A glycine in a surface loop, its backbone open to hydrogen bonding, marked the binding site on a CheW-like domain-containing protein from an unclassified Oleiphilus.

The target sequence, possibly a single domain of that protein, was: MPADSAIQYVSFSLAEETYAYEVKLVREIITYREPTPVPGSNPEIAGILNVRGEIVPVLSAEKHIQVSTAEAHQRILILDSSRGAAGIAVEHVGEIFLVEPSKINIEADSSKNVVGTVLHRDNLVILLEGL

The 94-residue starting minibinder was: SNYFYNGVSDEEFLKFIRKWAKSASDVKMILPVIAENGPKGIEFAKFMAKKVIKEAKEEFKKNGFSKEDERYLEILEDFLEDLKDPNKDFDFFN

Structure prediction before any mutation:
């Protein structure tokens, strides 16, 4: 049997909910900076940032994850995507924790881009697929 | 110019590109943001790519073509061909 059983996730908060991405998808986490809007762009794109000489589009996490507006954003998760780096602005970044795949609760009618849910320290965490 | 898309003119978008894009790679990161709007966004992105290429050619002719000028144009011409390819995907959300 494969020896691999646990996956690292990093949690973050939006609108009083806790979400997580697999750590391997996260290039880095930066302090929030206001993205510059791209004229004519899709509302899901909050704008662009220059991150150490790289132009990075920043997505509206609320619209990408389909949640309501919440507290002010404090961090941006820089994720890998098929088109290069992309940022997601979030309220707070939580902690890194291990998830056993067998303990993931998977509902048949869950939202697109959701792997499932787990309990971590008695809090429900919604696990997201990558970009 | 005469192209108006989703609240922005081609000239306004070109000013945005001039301000933010310092390289062909920067242009390649900005144009897909509009292309993500779907087919009409892709058409605008193609138009803007052609406009950037045309403007760059005119500028480089004034000063002679350096090796870096040729590389810039090569990168953007290749990217324009990608935008024309119906099998290519420019979405950040998949």

Nothing was assayed; all structures and effects on binding were a model's predictions. The glycine, target G40, lay beside a nonpolar surface formed by V38, P39, I45, I48, I55 and P57. The binder met this region with its first two helices and an early loop, while its tail reached target L59, H64 and R83. Each mutant was compared with its parent, the best design up to that point.

## I30V

The swap I30V modified the binder, and its predicted affinity fell sharply. Binder I30, in the second helix, had rested against target I48, whereas the mutant could not be placed reliably. Valine is one carbon smaller and perhaps left that nonpolar contact underfilled.

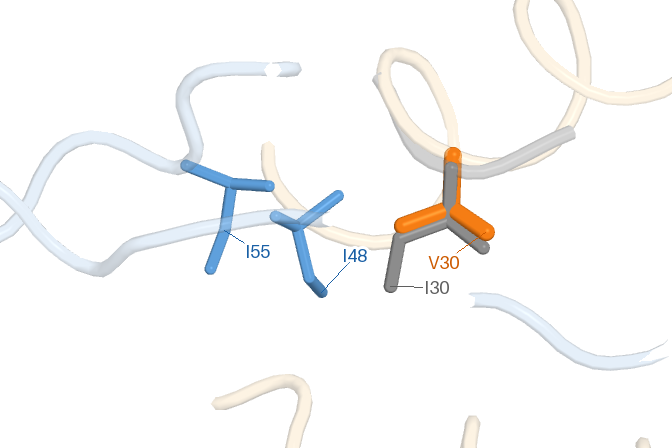
I30V overlaid on the parent's pose, with the old side chain gray, the new one orange and target I48 and I55 blue. Each close-up shows one of several predicted models, with close polar atoms joined by dashes; the text goes by what most predictions agree on, which may be fewer bonds.

## F13L

F13L probably impaired binding severely. The ring of binder F13, in the first helix, had covered target V38 and P39. No dependable complex emerged with leucine, suggesting that hydrophobicity alone could not replace a broad aromatic face.

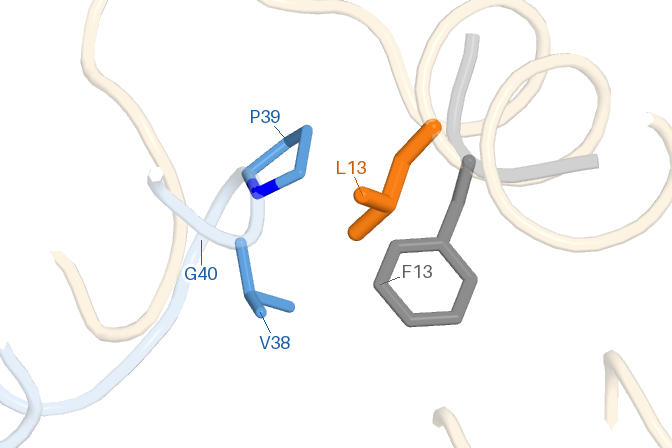
F13L overlaid on the parent's pose, near target V38, P39 and G40.

## N6Y

In the presence of N6Y, modelled binding appeared greatly diminished. Binder loop residue N6 had touched target G40 and hydrogen-bonded to its backbone. The mutant's placement was uncertain, but a bulky phenol seemed unlikely to reproduce the short amide's geometry.

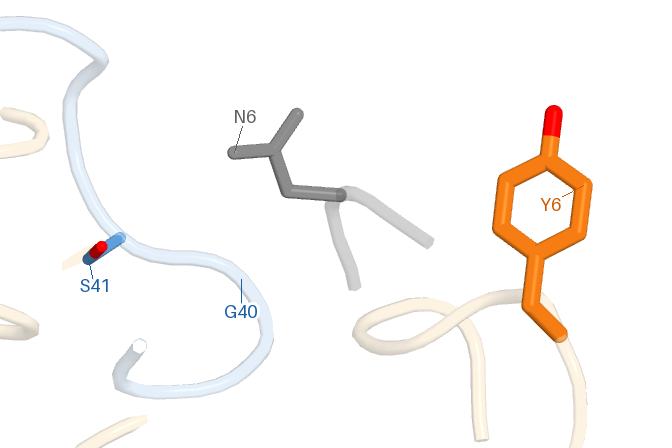
N6Y overlaid on the parent's pose, near target G40 and S41.

## N37Q

With N37Q, the binder was expected to bind less tightly. Its N37, in the second helix, had hydrogen-bonded to the backbone of target G40 and N42. Glutamine kept the amide, but its extra methylene may have spoiled the spacing; the modelled complex was too doubtful to confirm this.

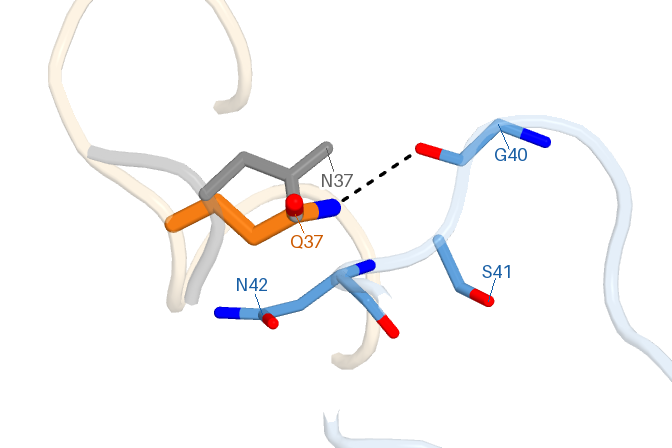
N37Q beside target G40, S41 and N42.

## D26L

Once D26L was installed, the design was predicted to be a far inferior binder. Binder D26, also in the second helix, had lain against target I55. Leucine might seem the better neighbour for isoleucine, yet the mutant had no convincing orientation, and the contacts did not explain the loss.

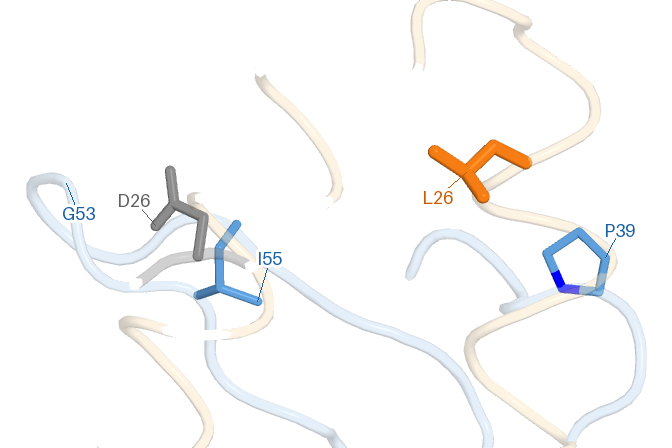
D26L overlaid on the parent's pose, near target P39, G53 and I55.

## F79R

Carrying F79R, the binder was computed to engage the target much less readily. Its F79, in the fourth helix, had made no lasting target contact, and the mutant could not be positioned with confidence. Replacing an aromatic ring with a charge may have disturbed the binder's own fold.

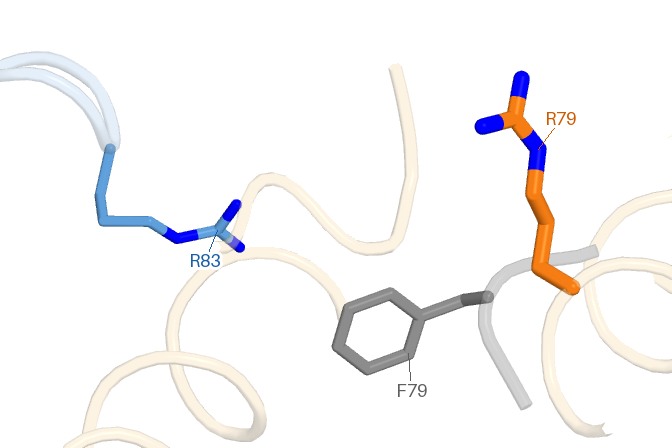
F79R overlaid on the parent's pose, with target R83.

## N37Y

The binder was modified through N37Y, and its predicted affinity dropped steeply. Tyrosine removed the amide that had bonded to target G40 and N42, leaving the complex ill-defined. Like the glutamine result, this suggested that the loop favored a compact side chain here.

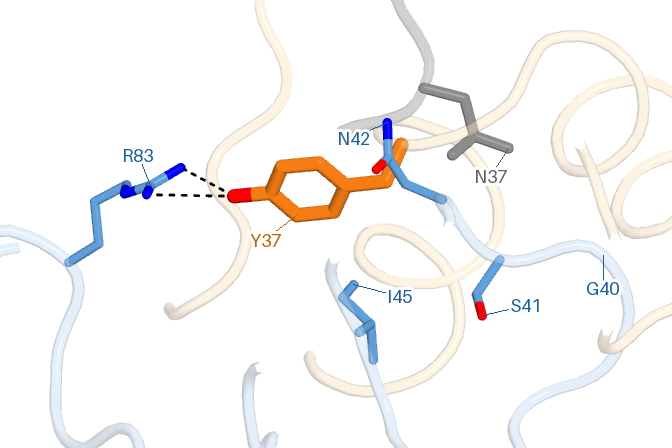
N37Y with target G40, S41, N42, I45 and R83.

## N6Q

N6Q probably weakened binding a great deal, according to the model. The parent's hydrogen bond to target G40 gave way to an unresolved arrangement. Since glutamine and tyrosine both fared badly, the short reach of binder N6 seemed to matter alongside its polarity.

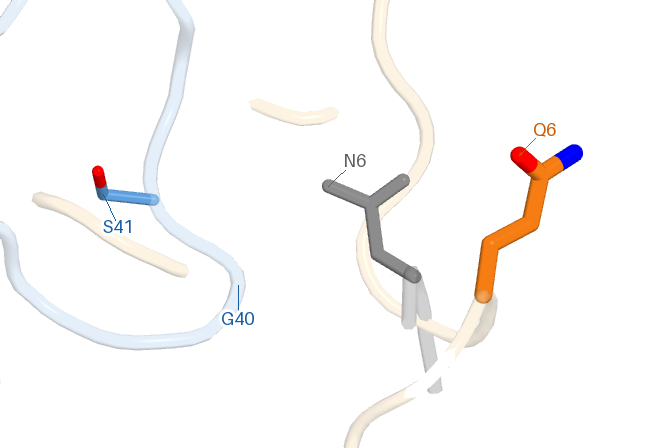
N6Q beside target G40 and S41.

## M29Y

With M29Y present, computed binding appeared much reduced. Binder M29, in the second helix, had lain across target I55 and P57. No trustworthy fit was found for the mutant, whose rigid ring perhaps could not follow that surface as flexible methionine had.

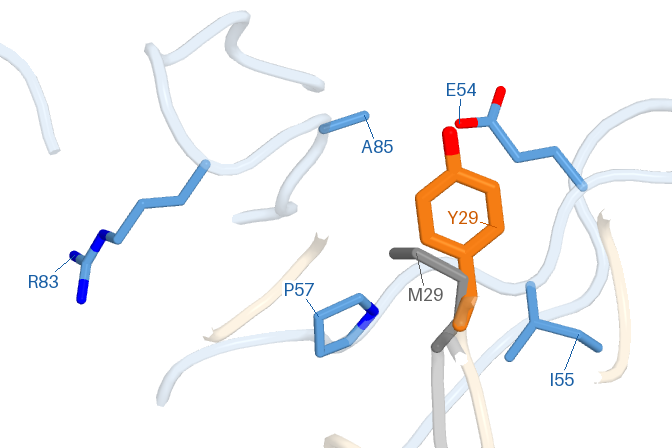
M29Y with target E54, I55, P57, R83 and A85.

## F93S

With F93S, the binder was expected to hold far less tightly. Its tail residue F93 had leaned on target L59 and H64. The mutant lacked a well-defined binding mode, plausibly because small, polar serine could not anchor the tail there.

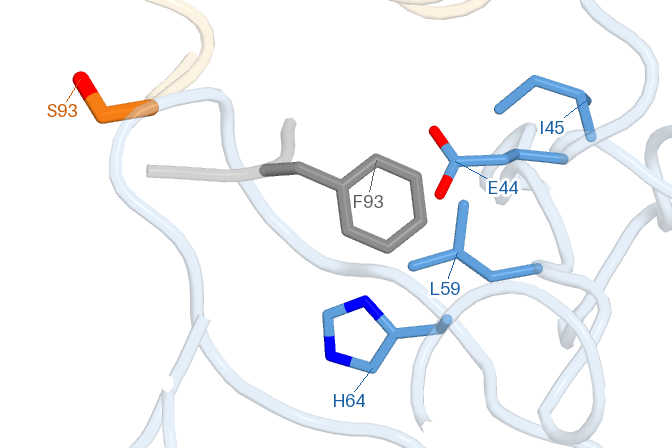
F93S overlaid on the parent's pose, near target E44, I45, L59 and H64.

## E36S

Installing E36S gave a binder predicted to be superior, and this mutant became the parent. Binder E36, in the second helix, had only grazed target N42 and I45, and serine made no persistent contact. Elsewhere, binder D91 gained a backbone hydrogen bond to target R83, while binder F90 lost its contact with that arginine. Removing a poorly engaged charge from the rim may have helped, as may the altered tail contacts.

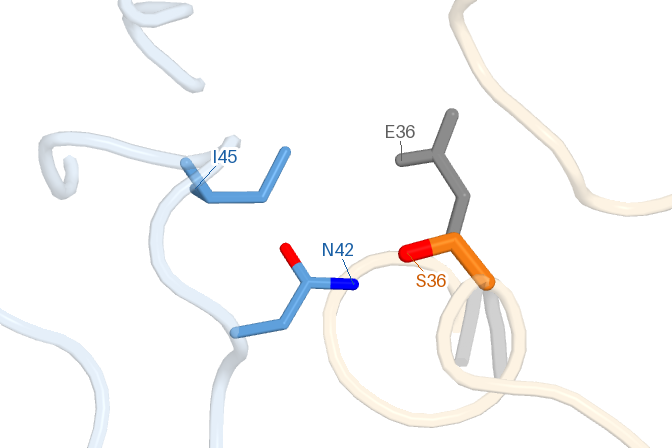
E36S near target N42 and I45.

## W20Y

Bearing W20Y, the binder was predicted to engage the target more readily, and the swap was carried forward with E36S. Binder W20, in the first helix, had touched target T36, I48 and I55; tyrosine retained T36 and I48 but gave up I55. The smaller ring may have fitted more comfortably, although the contacts alone did not explain the gain.

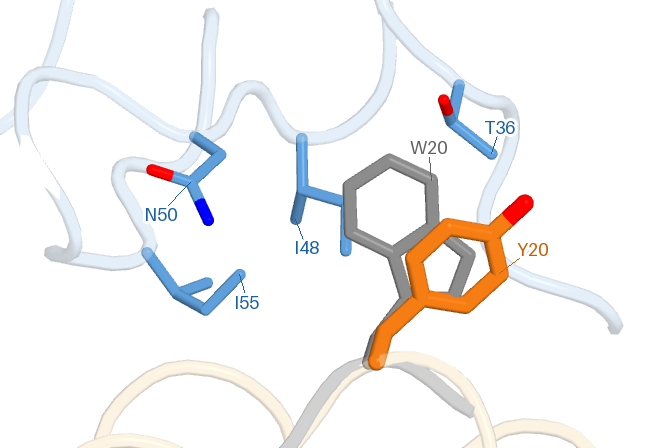
W20Y with target T36, I48, N50 and I55.

## F92Y

F92Y altered the binder, and its predicted affinity held roughly steady, so the parent was retained. Binder F92 by now sat against target I45, P57 and L59, and tyrosine met the same residues. The shared ring apparently supplied the contact, with the hydroxyl adding little.

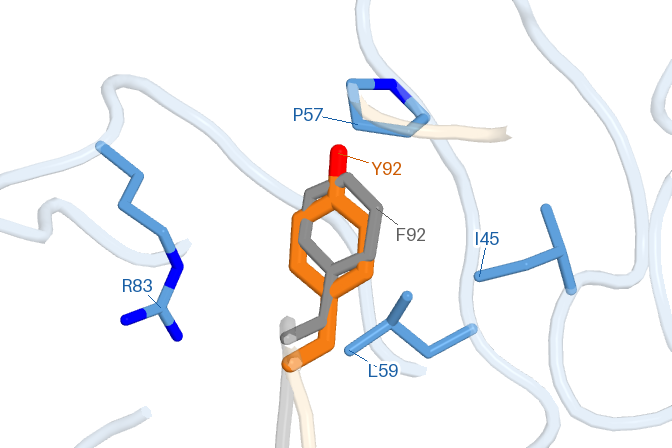
F92Y with target I45, P57, L59 and R83.

## M29W

M29W probably caused a large loss of binding in the model, and it was not kept. Tryptophan met target R83 and G84 in place of methionine's partners, I55 and P57. Binder I30 also lost target I48, while binder F93 gained contact with target E44. As with tyrosine, the ring seemed too bulky for methionine's place.

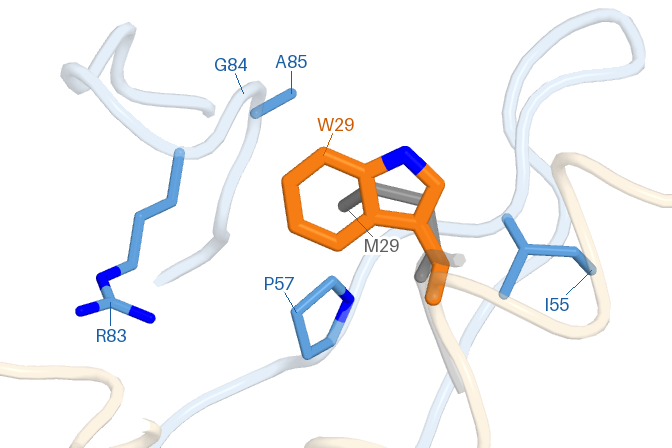
M29W with target I55, P57, R83, G84 and A85.

## F16R

In the presence of F16R, predicted binding appeared strongly diminished, and the parent stood. Binder F16, in the first helix, had nestled among target V38, P39 and I48. The mutant had no reliable placement, consistent with the cost of burying a charge among nonpolar side chains.

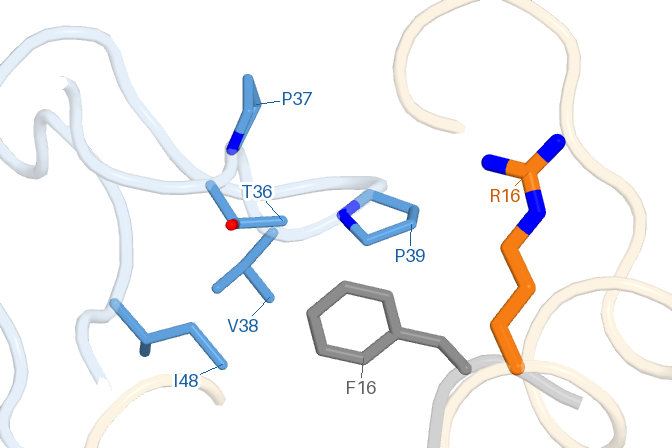
F16R overlaid on the parent's pose, near target T36, P37, V38, P39 and I48.

## P32M

With P32M, the binder was expected to bind more tightly, and the swap was kept. Binder P32 had made no consistent target contact, whereas methionine reached target R83. Binder F16 also gained contact with target T36, binder I34 met target V38, and binder D26 hydrogen-bonded to the backbone of target I55. Proline lacks the backbone hydrogen bond donor that helices use, so its removal may have settled the second helix; this could not be separated from methionine's own contribution.

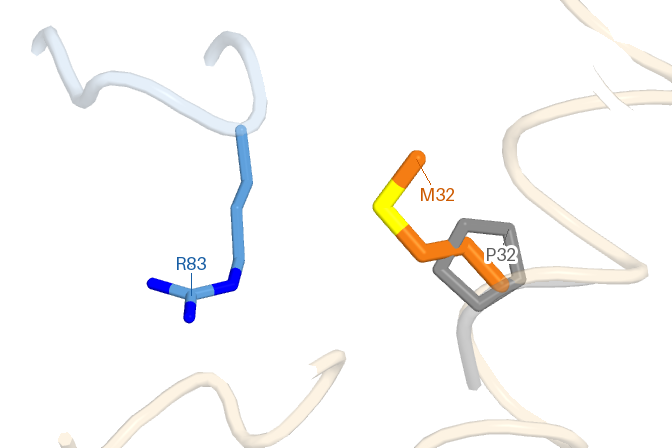
P32M beside target R83.

## The resulting design and its site

The best design overall combined E36S, W20Y and P32M: SNYFYNGVSDEEFLKFIRKYAKSASDVKMILMVIASNGPKGIEFAKFMAKKVIKEAKEEFKKNGFSKEDERYLEILEDFLEDLKDPNKDFDFFN

It was predicted to bind far better than the start, and its interface was modelled with confidence. In its tail, D89 formed a salt bridge with target R83, although binder D91 lay near the like charge of target E44.

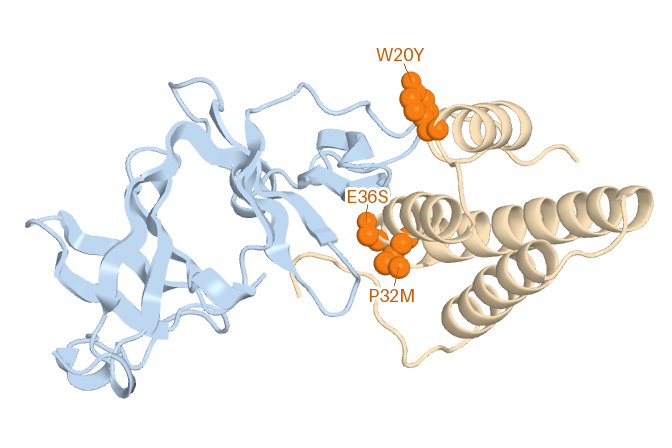
The whole final complex, with the target pale blue, the binder pale orange and the side chains from W20Y, P32M and E36S as orange spheres.

The predictions favored short amides at binder N6 and N37, bonded to the backbone around target G40. Over the nonpolar surface of target V38, P39 and I48, they favored phenylalanine at binder positions 13 and 16, tyrosine over tryptophan at 20, and isoleucine over valine at 30. Flexible methionine suited binder position 29, against target I55 and P57, and position 32, beside target R83. Aspartate was preferred to leucine at binder position 26, and serine to glutamate at 36. In the tail, either phenylalanine or tyrosine served at 92, while phenylalanine far outperformed serine at 93.

The changes to avoid, on these predictions, were longer side chains at binder N6 and N37, aromatic rings at M29, smaller side chains at F13, I30 and F93, and arginine at F16 or at F79, even though F79 made no lasting contact with the target.